The target is a 3D domain-containing protein from Bacillaceae.

Target sequence: MAKAKEEEKAREIAKAKEEEKAREIAKAKEEERAKEVSKNNIESAKRELTVVATAYTADPSENGTYGGRVLTAMGHDLTANPNMRIIAVDPKVIPLGSKVWVEGYGEAIAGDTGSAIKGNRIDVLMGSKSKAMNWGRQTVKVKIL

Starting binder sequence: GPETEEERRAREYREMMFAMFQRLFSLLERAQAIADEEGSEEAERLAESIRALLTAMFEEMEKNGLYNYPRRQ

A model of the two together, with the target as the first chain:
């Protein structure tokens, strides 16, 4: 009785380990597929342009607030997500909601605007003021994906 | 402090519009994912339509003075 119960528990543990391993493999494969799709999209970008890019943060001293939160033009909560990969754009140049690749920044969503962000100019969100200052002001390539 | 009735109406309108933006953005993300994964031209056209709608909705709110624009000056 005790031996049979111990053997059943061992089988359940082994099955659970096998199931966890399979889940980890599936997750890793899904992640690798996502990276391959991203790489292919960048290589086949719809449009490319050169912009002057500055950086900003979610700090209330840099932004207005809505109920104590810093939001993007589309309502993303930057106070809760200060490291979001999002940029401010001129919607006449880069449509809101566009997926982009920004040289030196990576993939991002065009989900914000700014009164000074007009023409071939963008503002990239950084998680801290020191990162934003290190970005500075630079001319970079943008690919609209 | 108590907000005025006008301030409350403006806040409620902005909250409604932000909720609509977020729903459309979620649909856009799904349409774009389908277009990227499957090469679907129909999903790509849908994604482009949603981007155009997001842009038009934002411009209409800005034109009507109903949107606080808290980006840097």
């Amino acid at each position: 009785m005790a031996k049979a119960k111990e053997e059943e528990k061992a089988r359940e543990i082994a099955k659970a380990k096998e199931e966890e391993k399979a889940r980890e493999i599936a997750k890793a494969k899904e992640e690798e597929r996502a990276k391959e799709v991203s790489k292919n999209n960048i290589e086949s970008a719809k449009r490319e342009l050169t912009v002057v890019a500055t950086a900003y943060t979610a700090d209330p001293s840099e932004n207005g607030t809505y109920g104590g939160r810093v939001l993007t033009a589309m309502g993303h909560d930057l106070t809760a997500n200060p490291n979001m990969r999002i940029i401010a754009v001129d919607p006449k140049v880069i449509p809101l909601g566009s997926k982009v690749w920004v040289e030196g920044y990576g993939e991002a969503i065009a989900g914000d605007t700014g009164s000074a962000i007009k023409g071939n100019r963008i503002d990239v969100l950084m998680g801290s003021k020191s990162k934003a200052m290190n970005w500075g002001r630079q001319t970079v390539k943008v690919k609209i994906l | 402090g108590p907000e005025t009735e006008e301030e409350r109406r403006a806040r409620e309108y902005r909250e409604m519009m932000f909720a609509m933006f977020q729903r459309l953005f979620s649909l856009l993300e799904r349409a774009q994912a389908i277009a990227d994964e499957e090469g679907s031209e129909e999903a790509e056209r849908l994604a482009e339509s949603i981007r155009a709608l997001l842009t038009a909705m934002f411009e209409e709110m800005e034109k009507n003075g109903l949107y606080n624009y808290p980006r840097r000056q």

All structures and binding outcomes here are computed predictions, not laboratory measurements.

The first step changes the binder's Glu48 to Asn, and predicted affinity declines. Glu48, in helix 2, has no stable contact, and Asn only grazes the target's Lys46. Losing a negative charge near that lysine may be the cost. The starting design remains the current lead.

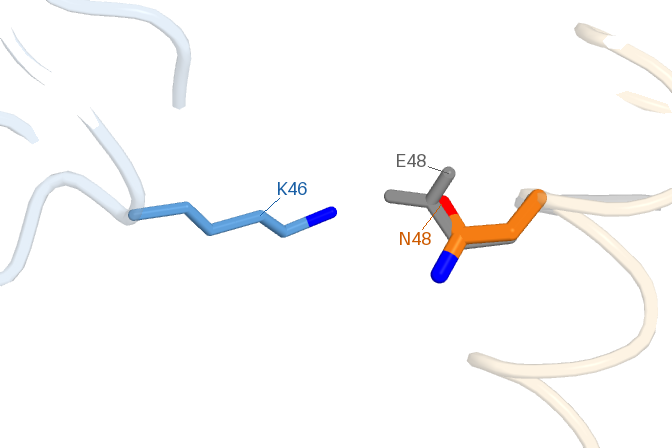
Glu48 to Asn beside the target's Lys46, with the old side chain gray, the new one orange and target residues blue. Here and below, any dashes link polar atoms that lie close in one sampled model; the text counts only contacts that most of the models share.

With Arg51 to Leu in helix 2, the target is predicted to be engaged far less well. Arg51 lies against the target's Gly97 and Ser98, despite the like charge of Lys46 nearby. Leu keeps only the Gly97 contact, and the binder's Thr55 loses its hydrogen bond to the backbone of target Leu96. Arginine's reach apparently outweighs any repulsion.

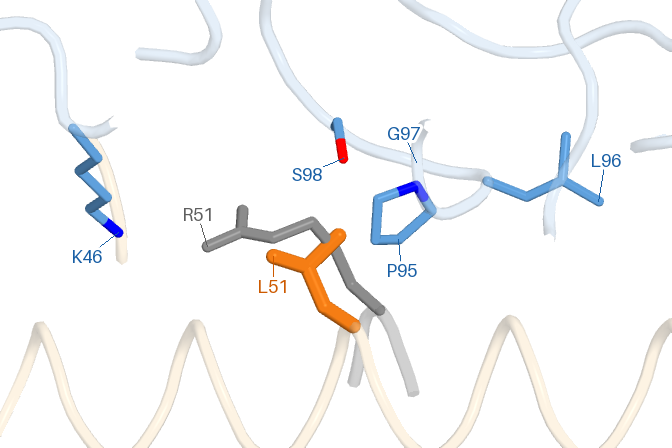
Arg51 to Leu, with target Lys46 and Pro95 through Ser98.

Gln22 to Thr, in helix 1, leaves a weaker predicted binder. Gln22 hydrogen-bonds to the backbone of the target's Met74, whereas Thr makes no lasting contact, probably because it is too short.

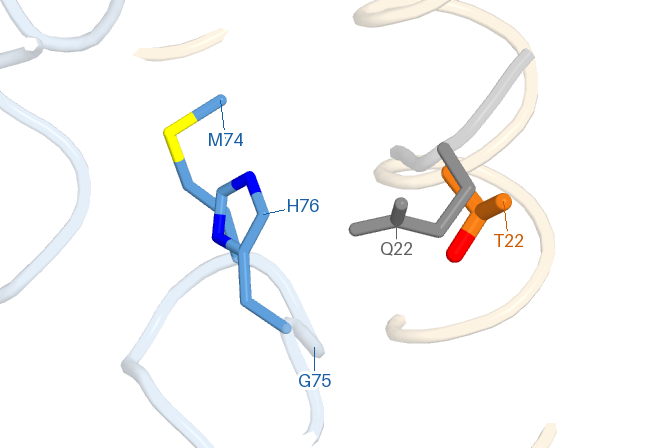
Gln22 to Thr, with target Met74, Gly75 and His76.

Introduced into helix 2, Glu59 to Leu produces a large gain in predicted binding. Glu only brushes the target's Pro91 and Lys92, while Leu settles against both. A proline ring and the carbon stem of a lysine offer nonpolar surface, which plausibly suits leucine better than a carboxylate. Helix 1 also gains contacts along target Met74 to His76. This variant becomes the current lead.

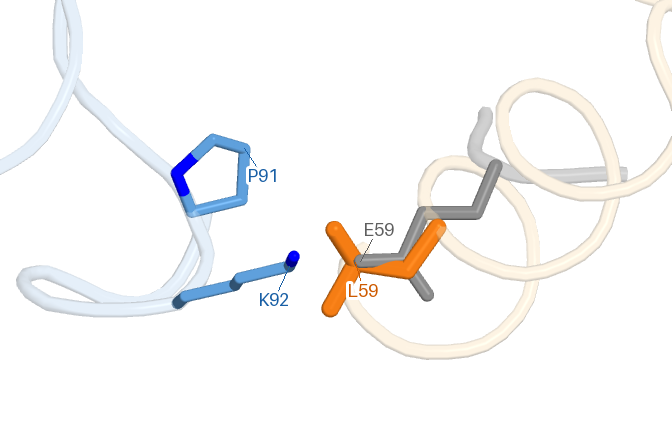
Glu59 to Leu, with target Pro91 and Lys92.

With Leu28 to His in helix 1, the binder is predicted to fall far short of the current lead. Both side chains rest on the target's Gly97, but the binder's Arg14 and Phe18 lose contacts farther along the helix. A polar ring may fit poorly over the glycine and disturb how the helix sits.

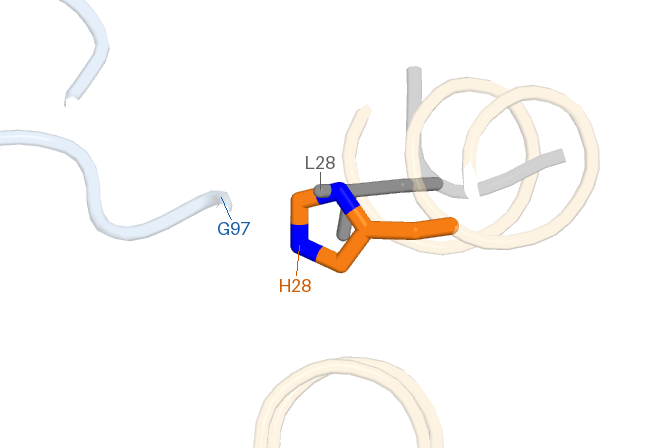
Leu28 to His, with target Gly97.

Think of Thr55 to Ser, in helix 2, as about neutral for predicted binding. Ser gives up the contact with the target's Pro91 but keeps the hydrogen bond to the Leu96 backbone, suggesting that the hydroxyl matters more than the methyl. The current lead retains Thr.

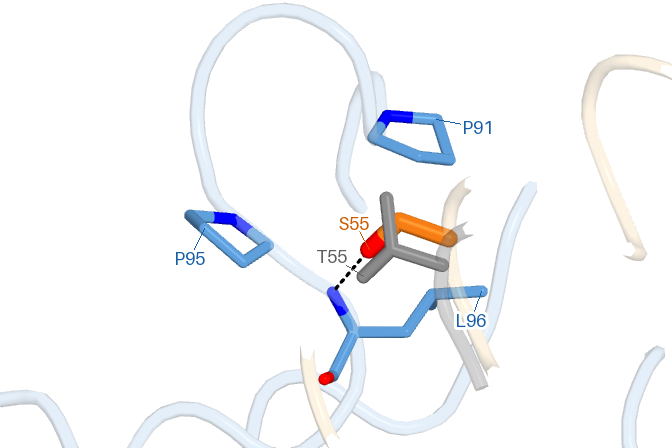
Thr55 to Ser, with target Pro91, Pro95 and Leu96.

For the variant combining Phe18 to Arg, Thr55 to Ser and Glu62 to Gln, predicted affinity drops sharply. Phe18, in helix 1, covers the target's Tyr66, Leu71, Met74 and Gly75, and Arg lets go of Tyr66 and Met74. In helix 2, Gln62 cannot keep the salt bridge to target Lys118. Ser55 is tolerated alone, so suspicion falls on the other mutations, though this step cannot separate them.

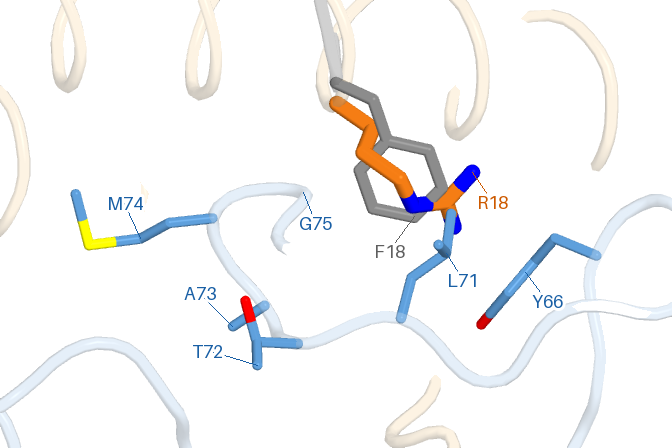
Phe18 to Arg, with target Tyr66 and Leu71 through Gly75.

With Tyr67 to Leu, Asn68 to Pro and Arg72 to Glu in the binder's C-terminal loop, the target is predicted to be engaged better than by the current lead. Leu67 drops the tyrosine's contact and backbone hydrogen bond with target Ala73, but the binder's Tyr69 takes over both, leaving target Thr113 to Ser115. Pro68, like Asn, only skims target Tyr66. Glu72 hydrogen-bonds to the backbone of target Gly64, where Arg had only glancing contacts nearby. The rearranged loop may fit better, but no single mutation can be credited. All three join the current lead.

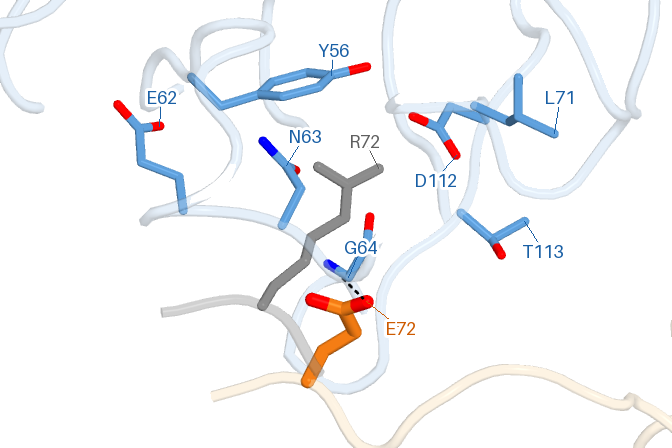
Arg72 to Glu, with target residues including Glu62, Asn63 and Gly64.

Together, Phe18 to Leu, Arg51 to His and Leu59 to Ala leave a much weaker predicted binder. The complex cannot be modelled reliably, so the new contacts are unknown. The old side chains rest on the target around Tyr66, Gly97 and Pro91 respectively, and shrinking them all may remove too much support.

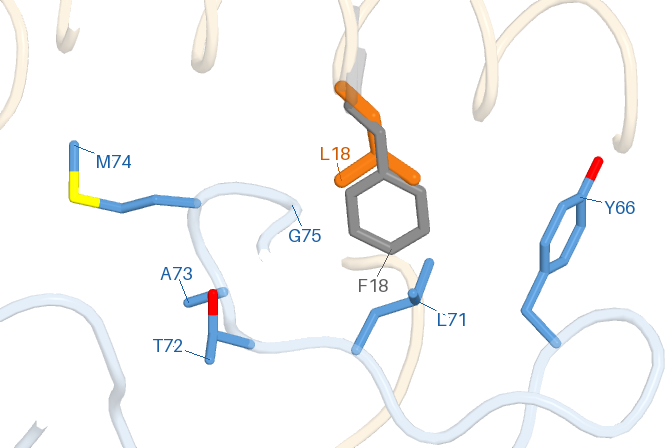
Phe18 to Leu, with target Tyr66 and Leu71 through Gly75.

Introduced alone into the current lead, Phe18 to Met produces a loss in predicted binding. Met holds the target's Leu71 and Gly75 but releases Tyr66 and Met74, just as Arg does, and the binder's Tyr69 leaves target Ala73. Being hydrophobic seems insufficient here: the broad aromatic ring is probably what spans the patch.

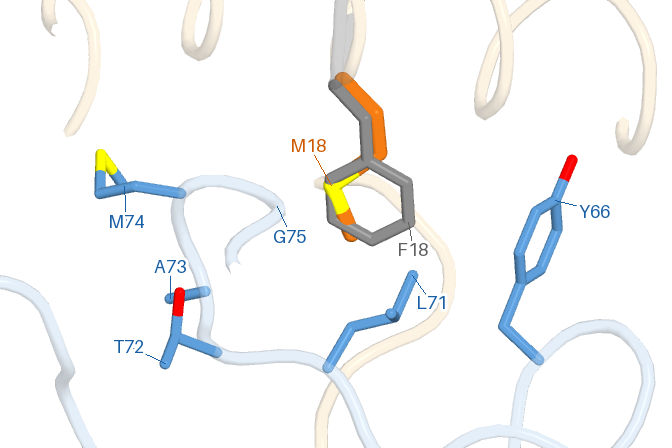
Phe18 to Met, with target Tyr66 and Leu71 through Gly75.

With Phe18 to Pro, Phe58 to Tyr and Tyr69 to Gly, the binder is predicted to underperform the current lead by a wide margin. Pro18 loses most of the phenylalanine's contact and may distort helix 1, while Gly69 abandons target Ala73. Tyr58, in helix 2, stays against target Pro91, Leu96 and Thr113, trades Met74 for Ala73, and adds a hydrogen bond to Thr113. Its own effect cannot be read amid these losses.

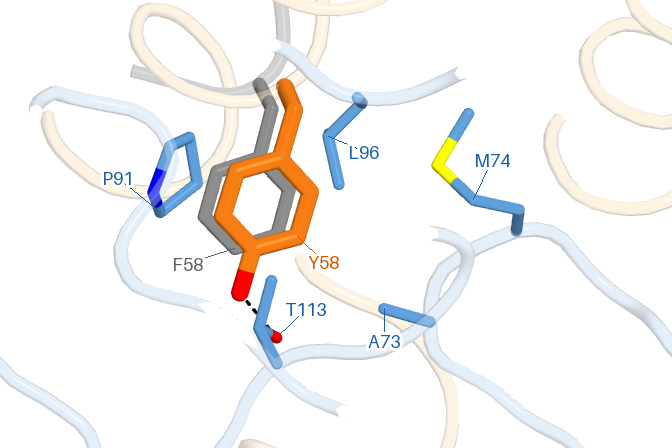
Phe58 to Tyr, with target Ala73, Met74, Pro91, Leu96 and Thr113.

Think of Phe21 to Asn, Leu54 to His and Phe58 to Asn together as a major downgrade to predicted binding. No dependable binding arrangement emerges. The original side chains cover the target's Met74, Pro91 and Leu96 between them, and polar replacements would likely be poor partners for this greasy surface.

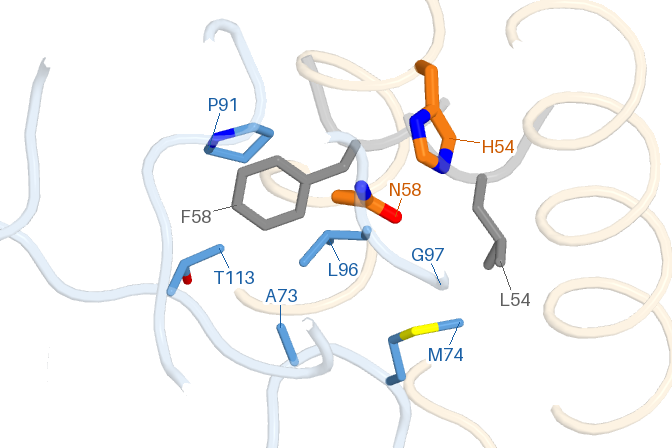
Phe58 to Asn and Leu54 to His, with target residues including Met74, Pro91 and Leu96.

For the variant with Arg14 to Gln, Gln22 to Thr and Phe58 to Arg, predicted affinity falls steeply. The binder's placement is again uncertain. Arg14, in helix 1, normally leans on target Tyr66, Thr22 is already unfavorable alone, and Arg58 would bring a charge into a nonpolar site. Any of these could contribute.

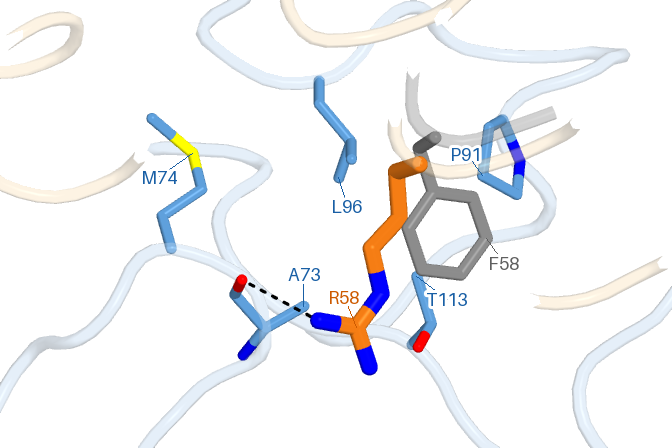
Phe58 to Arg, with target Ala73, Met74, Pro91, Leu96 and Thr113.

With Arg51 to Gln, the target is predicted to be engaged much less well than by the current lead. Gln touches the target's Pro95 and hydrogen-bonds to Ser98 and the Leu96 backbone. However, the binder shifts: its Gln22 slips off target Gly75 and His76, and its Glu44 loses a salt bridge to target Lys46. As with Leu, replacing this arginine costs contacts elsewhere, so it may help seat the whole binder.

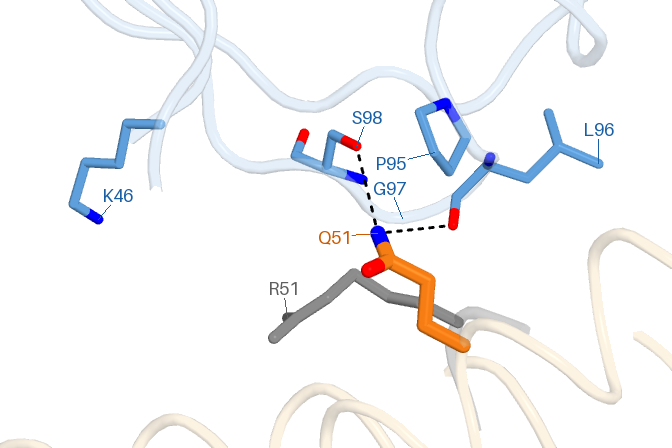
Arg51 to Gln, with target Lys46 and Pro95 through Ser98.

Asp36 to Lys, in helix 1, leaves a weaker predicted binder. Asp36 makes only light contact with the target's Lys99, and Lys makes none that persists. Charge repulsion is a possible cause. The binder's distant C-terminal loop also rearranges, which the local contacts do not explain.

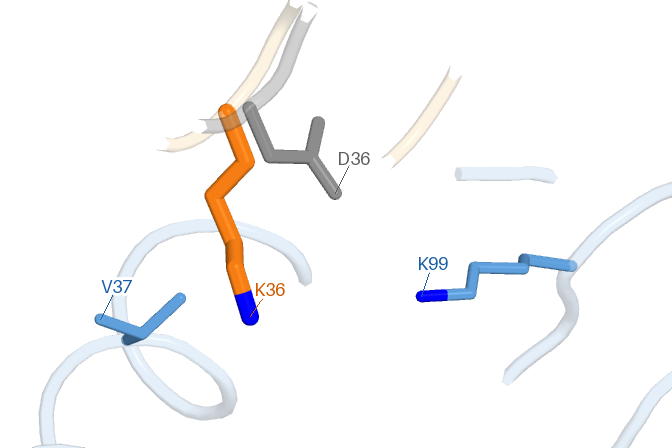
Asp36 to Lys, with target Val37 and Lys99.

Introduced into the current lead, Glu62 to Lys produces a loss in predicted binding. The salt bridge to the target's Lys118 disappears, and the binder's Phe18 and Tyr69 release target Tyr66 and Ala73 respectively. As with Gln at this position, the likely problem is that the target lysine loses its acidic partner.

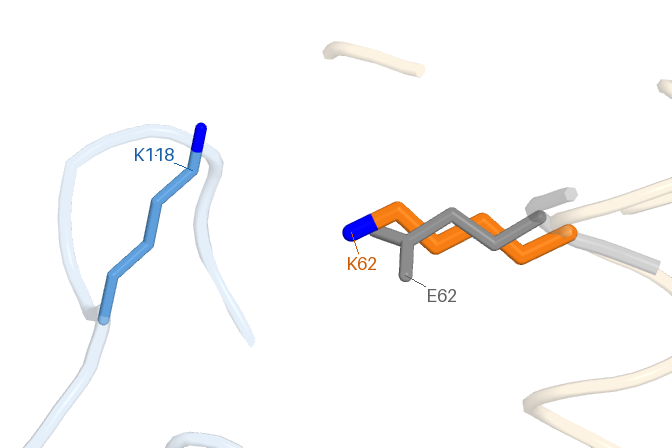
Glu62 to Lys, with target Lys118.

With Phe21 to Met, Glu48 to Ser and Leu54 to Lys, the binder is predicted to lag far behind the current lead. The modelled complex is too uncertain to show new contacts. In the current lead, Phe21 sits on target Met74, Glu48 forms a salt bridge with target Lys46, and Leu54 meets target Leu96. Burying a lysine and removing an acid could both hurt, but their shares are unknown.

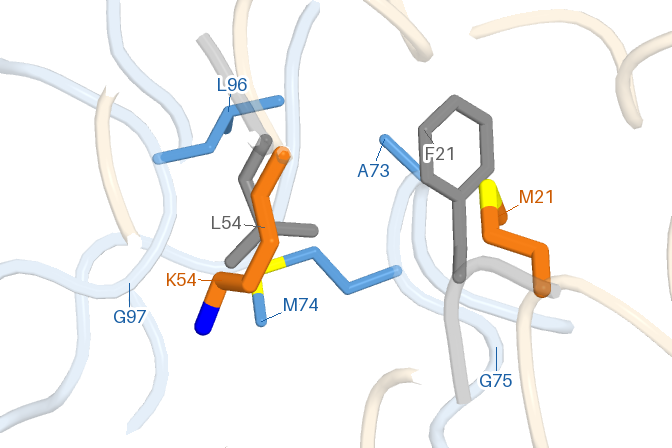
Leu54 to Lys and Phe21 to Met, with target Ala73 through Gly75, Leu96 and Gly97.

The best design overall carries Glu59 to Leu, Tyr67 to Leu, Asn68 to Pro and Arg72 to Glu. It is predicted to bind far better than the starting design, with a confidently modelled interface.

Final binder sequence: GPETEEERRAREYREMMFAMFQRLFSLLERAQAIADEEGSEEAERLAESIRALLTAMFLEMEKNGLLPYPREQ

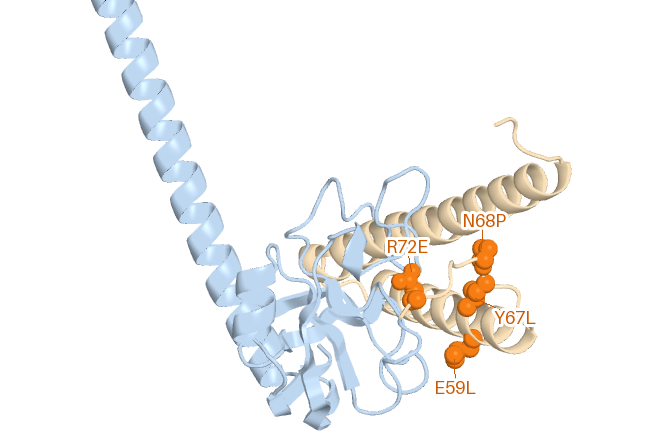
The final complex, with the target pale blue, the binder pale orange and the side chains that differ from the start as orange spheres.

The predictions favor a binder with a hydrophobic center. They prefer Phe18 across the target's Tyr66, Leu71, Met74 and Gly75, Leu28 over target Gly97, and Leu59 against target Pro91 and Lys92. The binder's Phe21, Phe25, Leu54 and Phe58 complete the cover around target Met74 and Leu96, although none is tested alone.

Around this center, the predictions favor side chains that hydrogen-bond to the target's backbone: Gln22 to Met74, Thr or Ser at 55 to Leu96, and, as part of the altered loop, Tyr69 to Ala73 and Glu72 to Gly64. Acids suit the rim, with binder Glu44 and Glu48 facing target Lys46, Asp36 near target Lys99, and Glu62 paired with target Lys118. Arg51 is worth keeping despite its like-charged neighbor. The changes to avoid are shrinking the central side chains or making them polar, shortening Gln22, and neutralizing or reversing the acids that face the target's lysines.